# Substitutions in a minibinder against a Sulfitobacter DUF1810 protein

The binder covered a largely helical surface of a DUF1810 domain-containing protein from Sulfitobacter. A nonpolar patch built around phenylalanine and proline lay beside a helix bearing alanine and isoleucine, with charged and polar side chains around the rim. All structures and outcomes here were computed rather than measured, with changes in binding reflecting how each predicted interface was rated.

Target sequence, possibly a single domain of the protein: MPPEPENWEDDEDEFDHFTDAQDAIWDSVMAELQDGRKISHWMWFVFPVLEGVGESPTALFFALRDVQETREYLAHETLGPRLTRCMDLIAAHDDKTAAAILGKTDAYKLHNCATLFARAADDPTPFDRVLEVFFDGKPAQRTLDLL

Starting binder, 63 residues with three helices: VPLADLSRKERRRRMKEEALRLKEEYKANGINIYDPNDPETRFVALIVALEGGEIDPDFLRLI

Structure prediction before any mutation:
């Protein structure tokens, strides 16, 4: 059997829908985060949130079920490092508001994403940094209510 | 069977199937799935792109 991550599940990965979507537009995600100006639609699968935060079909398709699945997302060999890099890139724009970078609706998604992952992570530093830079160090109440 | 009662993989599979069915319904009704103002048509456009069917030059603005 070839060496696979510990989360090997036959020829399926519970997060393939995330990597598939991200791989399709990753250069645009990186460029927009580096520029501090989002113009493409990628929030739900780049900054995932807990089920119940969003209600659209796209939100439901990419929602994380609970803290355990969030930990599994972070442990994923591709998705974990990608999320950490995204958090570092966006937090570097500490001279802008989240709404100026993302728009108001997507700033709300970032807030909930950072709150969820800070709760799930062994090292919450990149997520806490985002909360400090954009949200006065305060967690998103909607995510806390759903936990 | 409600989506909440399915495994997450099966739920995603059924959501993809419904999106592809809606694509045909929207085409028949003249609805542009590449208009970003409706969350359901945006989801349909995302699924179409990911299923490797058609790549719209405006892909970055729809998903």
């Amino acid at each position: 059997m070839p060496p696979e991550p510990e989360n090997w599940e036959d020829d399926e990965d519970e997060f393939d829908h995330f990597t598939d979507a991200q791989d399709a537009i990753w250069d645009s995600v990186m460029a927009e985060l580096q520029d501090g100006r989002k113009i493409s639609h990628w929030m739900w699968f780049v900054f995932p949130v807990l089920e119940g935060v969003g209600e659209s079909p796209t939100a439901l398709f990419f929602a994380l079920r609970d803290v355990q699945e969030t930990r599994e997302y972070l442990a994923h060999e591709t998705l974990g490092p990608r999320l950490t890099r995204c958090m570092d890139l966006i937090a570097a724009h500490d001279d802008k508001t989240a709404a100026a970078i993302l728009g108001k609706t997507d700033a709300y998604k970032l807030h909930n994403c950072a709150t969820l992952f800070a709760r799930a992570a062994d090292d919450p530093t990149p997520f806490d940094r985002v909360l400090e830079v954009f949200f006065d160090g305060k967690p998103a109440q909607r995510t806390l209510d759903l936990l | 069977v409600p989506l909440a009662d399915l495994s997450r993989k099966e739920r995603r599979r059924r959501m993809k199937e419904e999106a592809l069915r809606l694509k045909e319904e929207y085409k028949a009704n003249g609805i542009n799935i590449y208009d970003p103002n409706d969350p359901e048509t945006r989801f349909v456009a995302l699924i179409v792109a990911l299923e490797g069917g058609e790549i719209d030059p405006d892909f970055l603005r729809l998903i």

At the start, binder M15, F43 and I47 gathered around target F61, while the arginines of helix 1 reached target glutamates and helix 3 met target I25 and H41. Each mutant was made from, and compared with, the best design so far, called the incumbent. Residues belong to the binder unless labelled as the target's.

## The helices facing target F61 and I25

The first mutant combined K16R in helix 1 with I55L in the loop before helix 3, and it ranked higher than the start. Neither original residue had a steady contact. In a shifted pose, R16 lay against target F61 and L55 covered target A21 and A24, while P57 gained contact with target I25 and S28. Arginine's flat end can rest on an aromatic ring, and small alanines leave room for leucine, so either substitution may have helped. The mutant became the incumbent despite losing the salt bridge from R8 to target E51.

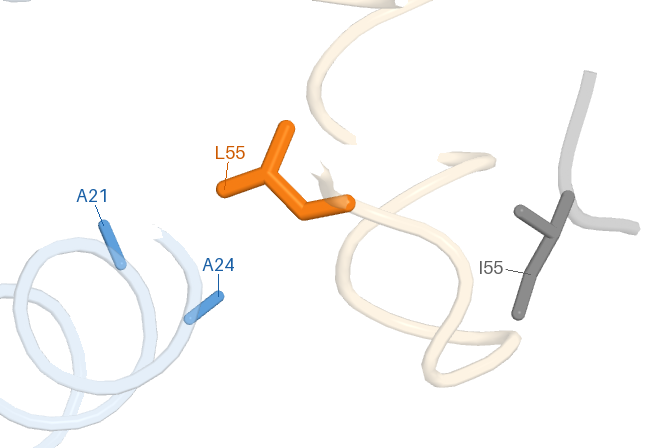
I55L beside target A21 and A24, with the old binder laid onto the new pose, the old side chain gray, the new one orange and target residues blue. These views use one predicted model apiece and draw its polar contacts as dashes; the text follows the consensus of the predictions, so the two can differ.

With R12L in helix 1 and L60I and R61K in helix 3, the modelled interaction got weaker. L12 still touched target H17 and F61 but could not make arginine's salt bridge and hydrogen bond to target E14. K61 kept target S40 and lost target I39, whereas I60 added packing on target H41 and F45. The lost contacts plausibly outweighed the new ones, and the incumbent stayed.

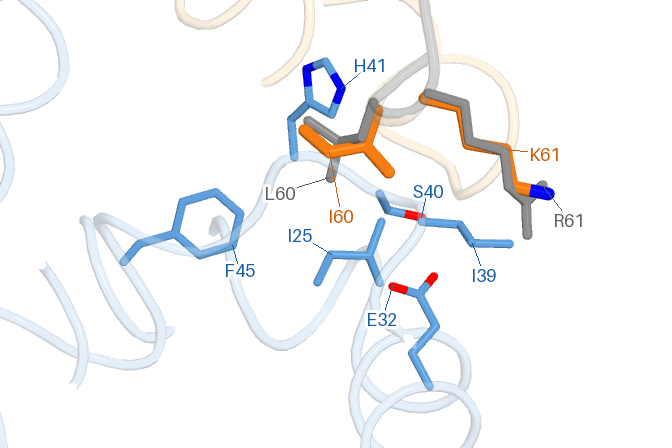
L60I and R61K near target I25, I39, S40, H41 and F45.

A mutant carrying L6M in the N-terminal loop, I47R in helix 2 and L60F ranked far lower and was dropped. Previously L6 had made a backbone hydrogen bond to target R65, I47 had rested on target F61, and L60 had met target I25 and H41. The mutant could not be placed reliably on the target. A charge introduced beside the nonpolar patch is one possible cause, but there were no dependable new contacts to check this against.

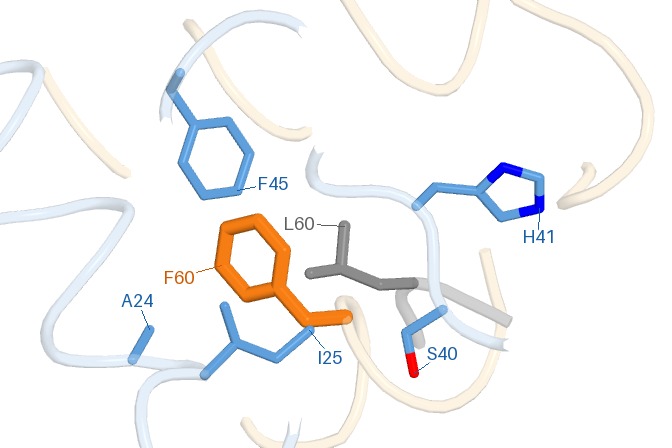
L60F among target A24, I25, S40, H41 and F45.

Combining R8G in helix 1, F43D in helix 2 and L60I made the modelled interaction much weaker. G8 lost arginine's salt bridge to target E69, and I60 lacked the backbone hydrogen bonds to target H41. D43 formed a hydrogen bond to target T58 but no longer reached target F61, suggesting that a small carboxylate was a poor replacement for an aromatic ring on this patch. None of the substitutions was kept.

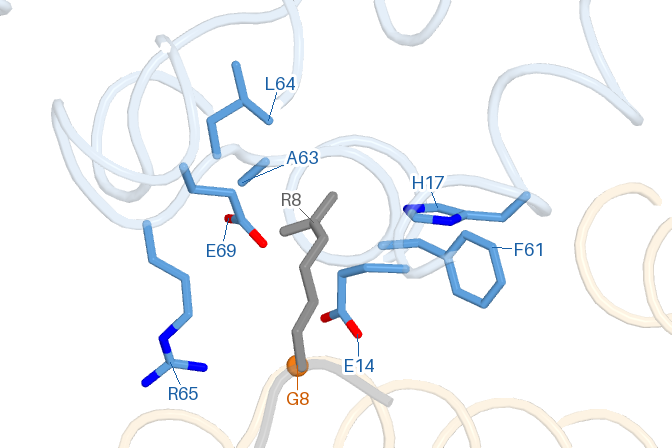
R8G with target E14, A63, R65 and E69.

## Helix 1 and the loops

S7P in the N-terminal loop, R42Q in helix 2 and D56S just before helix 3 together ranked higher. S7 had only grazed target R65, and P7 made no steady contact. Position 42 stayed clear of the target, and position 56 brushed target I25 before and after. Elsewhere, R11 gained packing on target L60, but the contacts did not readily explain the improvement. All three substitutions were carried forward.

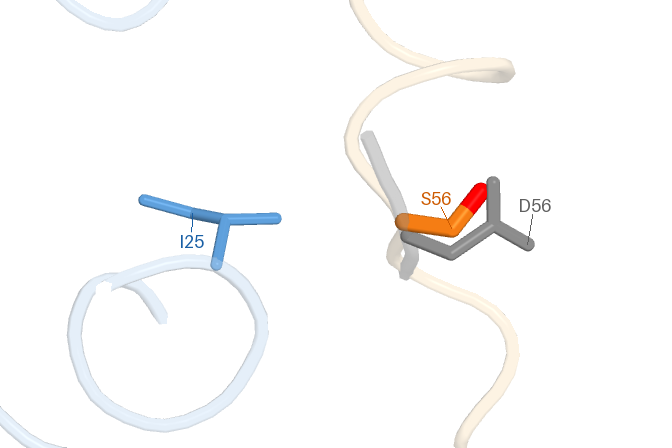
D56S next to target I25.

The modelled interaction was essentially unchanged by R16I in helix 1 with P39G in helix 2. I16 touched target F61 as arginine had, suggesting that this contact did not require a charge. G39 gave up proline's packing on target S56, while K9 gained contacts with target E12 and E14. Gains and losses may have cancelled, and the incumbent was retained.

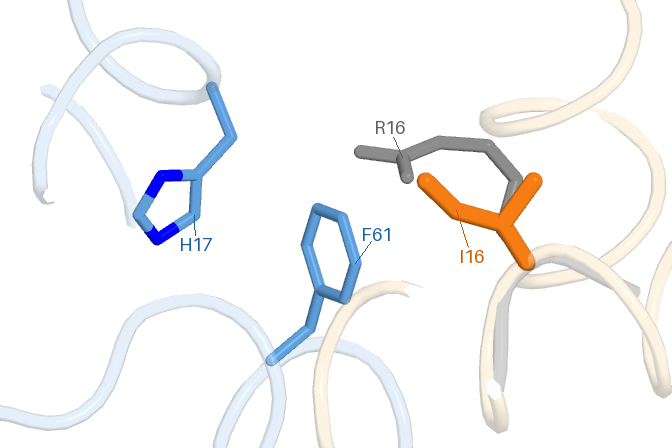
R16I beside target H17 and F61.

R11K in helix 1, paired with the loop substitution L55M, ranked about level with the incumbent. R11 had formed a salt bridge with target E51 and leaned on target L60, whereas K11 hardly reached that glutamate. M55 kept target A21 but lost target A24, and binder L60 picked up target F45. The lost contacts appeared either minor or compensated, and the mutant was not adopted.

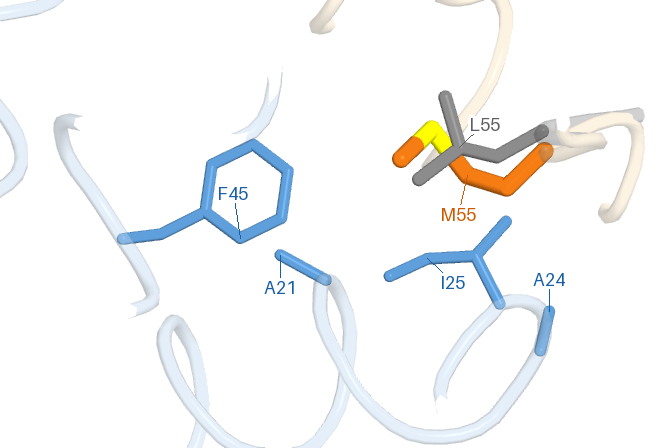
L55M near target A21, A24, I25 and F45.

When A4K in the N-terminal loop was combined with R8P and R11S in helix 1, the modelled interaction got stronger. In the incumbent's structure, R8 had formed salt bridges with target E51 and E69, and R11 with target E51, but both arginines sat close to the positive charge of target R65. The mutant lost those bridges. P8 rested on target R65, S11 only skimmed it, and K4 made marginal contacts.

Relief of charge repulsion may have outweighed the lost bridges, and proline often suits the beginning of a helix. Neither effect was isolated, and removing R8 had not rescued the earlier mutant containing R8G. This mutant became the incumbent.

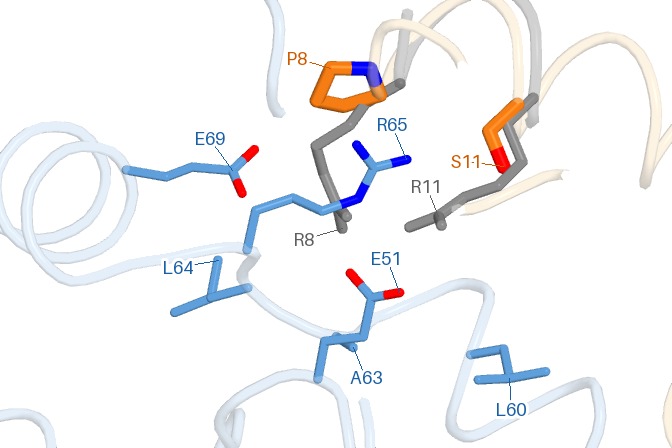
R8P and R11S facing target E51, L60, R65 and E69.

## The C-terminal end and the helices around target H41 and F61

E17D in helix 1, L62R in helix 3 and I63V at the C-terminus left the ranking about the same. Positions 17 and 62 had no lasting contact in either form, which probably explains their tolerance. V63 gained a backbone hydrogen bond to target H41 and K9 bonded to the backbone of target D11, while R16 left target F61. The incumbent remained in place.

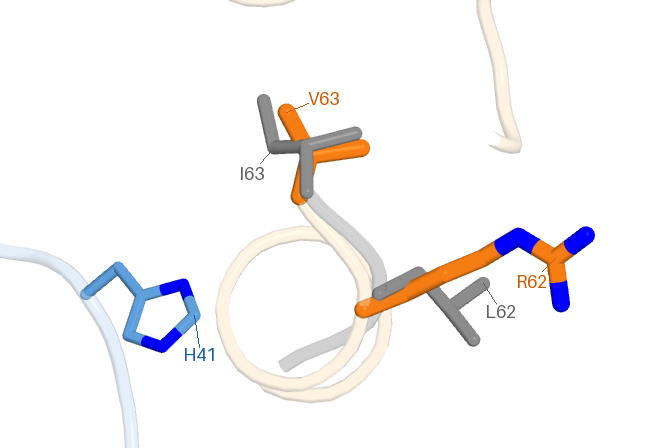
I63V and L62R with target H41.

A large drop in rank followed R12H, P39Y and L60Y, one substitution in each helix. H12 preserved packing on target H17 and F61 but lost the salt bridge to target E14 and the hydrogen bonds to target E14 and H17. Y39 met target S56 as proline had. Y60 retained a backbone hydrogen bond to target H41, yet both it and P57 lost target I25. As with R12L, packing alone at position 12 seemed insufficient, although the bulky tyrosine at 60 could also have been responsible. The mutant was discarded.

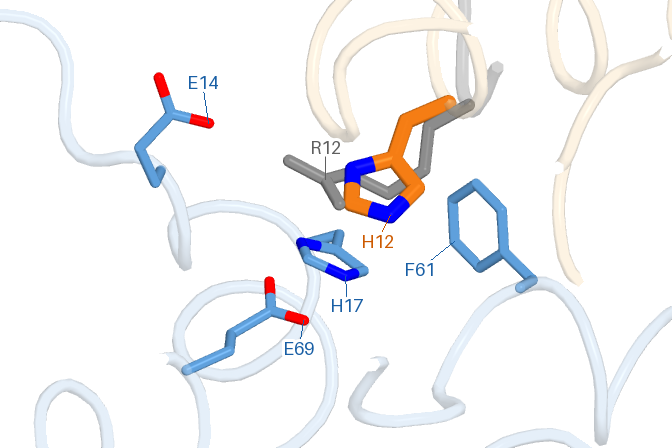
R12H among target E14, H17, F61 and E69.

The pair F43D and R61Y, in helices 2 and 3, ranked far lower. F43 had spanned target P57, T58 and F61, and R61 had lain along target I39 and S40. No trustworthy pose emerged for the mutant, which was set aside. A second large decline with F43D, this time in different company, pointed to the aspartate without clearing R61Y.

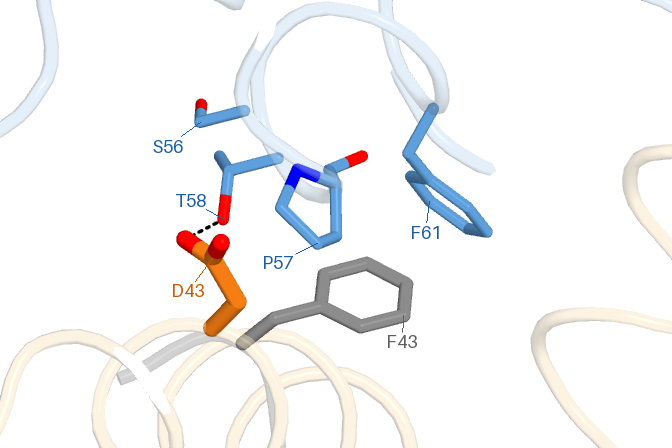
F43D beside target S56, P57, T58 and F61.

L3I in the N-terminal loop, together with R61K and I63L at the other end of the chain, weakened the modelled interaction. Positions 3 and 63 remained at the margins of target R65 and H41, respectively, and K61 kept arginine's packing on target I39 and S40. Binder L60 lost its backbone hydrogen bond to target H41. That loss may have mattered, since the contacts of the substituted residues offered no explanation. The incumbent stood.

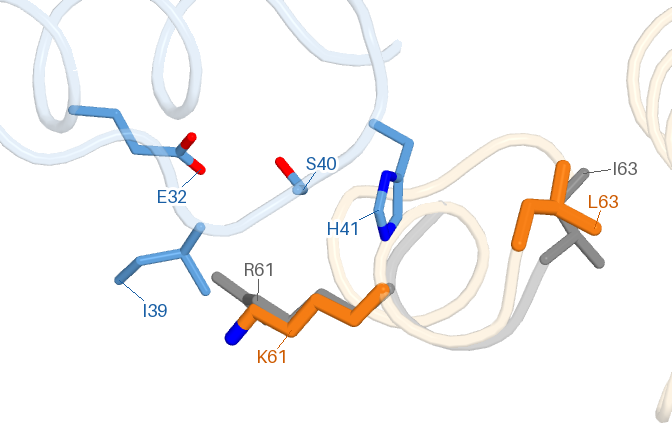
R61K and I63L near target E32, I39, S40 and H41.

The helix 3 mutant carrying P57L and L60F ranked lower. Proline had fitted against target I25 and S28, which leucine only grazed. F60 kept target I25 and reached target F45, but no longer packed against target H41, and L55 lost target A21. The larger side chains may have disturbed the seating of this end of the binder, and neither was retained.

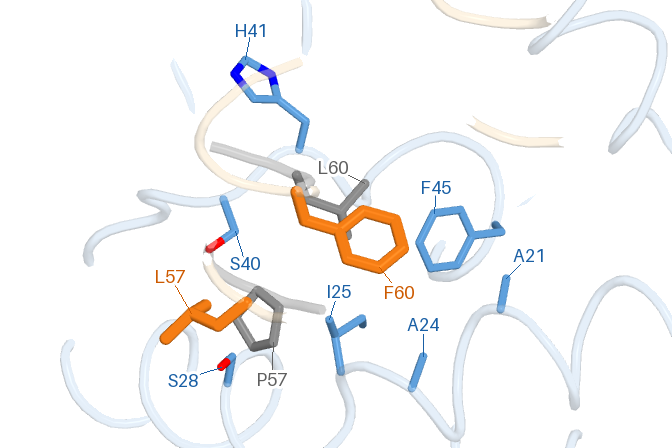
L60F and P57L with target A21, I25, S28, H41 and F45.

## Helix 2 and the charged rim

With E40K and L50K, both in helix 2, the modelled interaction became far weaker. Position 40 scarcely touched target P57 with either charge. L50 had covered target D20 and A21, whereas K50 formed a salt bridge with the aspartate and lost the alanine. The backbone hydrogen bond from L60 to target H41 also disappeared. The new ion pair apparently did not repay the lost nonpolar contact, though the charge reversal at 40 may have contributed. The incumbent was kept.

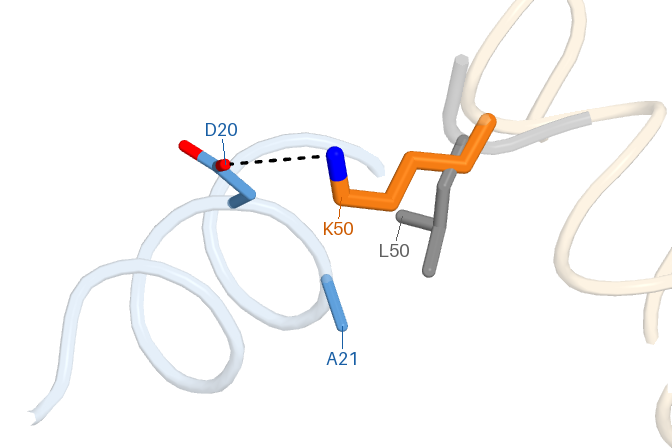
L50K beside target D20 and A21.

F43S and L46V in helix 2, accompanied by I63V, ranked far below the incumbent. S43 retained target P57 but lost target T58 and F61, V46 fell short of target F62, and M15 lost target P57. V63 again made a backbone hydrogen bond to target H41. Because I63V had already appeared in a neutral mutant, the smaller side chains over the nonpolar patch were the likelier cause. Nothing was carried forward.

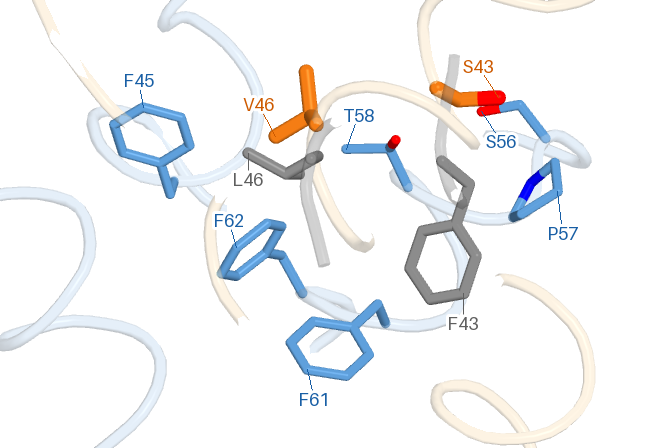
F43S and L46V facing target P57, T58, F61 and F62.

Introducing S11E in helix 1 with P57E and R61F in helix 3 gave a weaker modelled interaction. Where serine had made little contact, E11 formed a salt bridge with target R65 but also approached the negative charge of target E51. E57 hydrogen-bonded to target S28, lost proline's contact with target I25 and sat near target E32. F61 of the binder kept target I39 but lost target S40. Repulsion and reduced packing probably offset the new polar bonds, and the incumbent held.

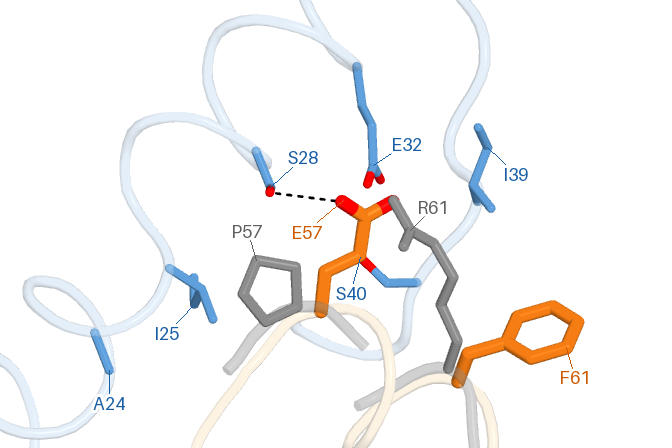
P57E and R61F near target I25, S28, E32, I39 and S40.

## The interface as a whole

The best design was the mutant that added A4K, R8P and R11S to the earlier K16R, I55L, S7P, R42Q and D56S. It ranked far higher than the start, and its interface was predicted with confidence.

Final binder sequence: VPLKDLPPKESRRRMREEALRLKEEYKANGINIYDPNDPETQFVALIVALEGGELSPDFLRLI

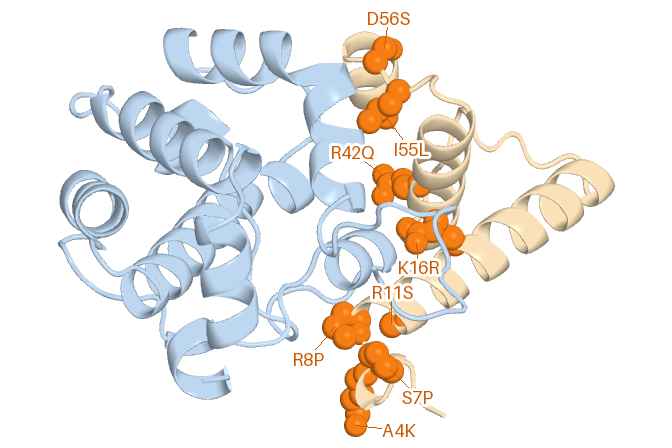
The whole final complex, with the target pale blue, the binder pale orange and the side chains that differ from the start as orange spheres.

Because every mutant carried several substitutions, preferences at single positions remained inferences. The predictions favored nonpolar cover over target P57, F61 and F62, supplied by an aromatic F43 with M15, L46 and I47. Beside this patch they favored arginine at 12, which combined packing with polar bonds to target E14 and H17. Along target A21, A24 and I25 they favored moderately sized nonpolar residues at 50, 55, 57 and 60, with the backbone of L60 bonded to target H41 and R61 lying along target I39 and S40. Near target R65, compact uncharged residues at 8 and 11 were part of the best combination.

The predictions disfavored mutants with small or charged residues on the nonpolar face of helix 2, aromatic residues at 60 or 61, or replacements for R12 and P57. They generally favored preserving nonpolar packing over trading it for a new salt bridge or hydrogen bond.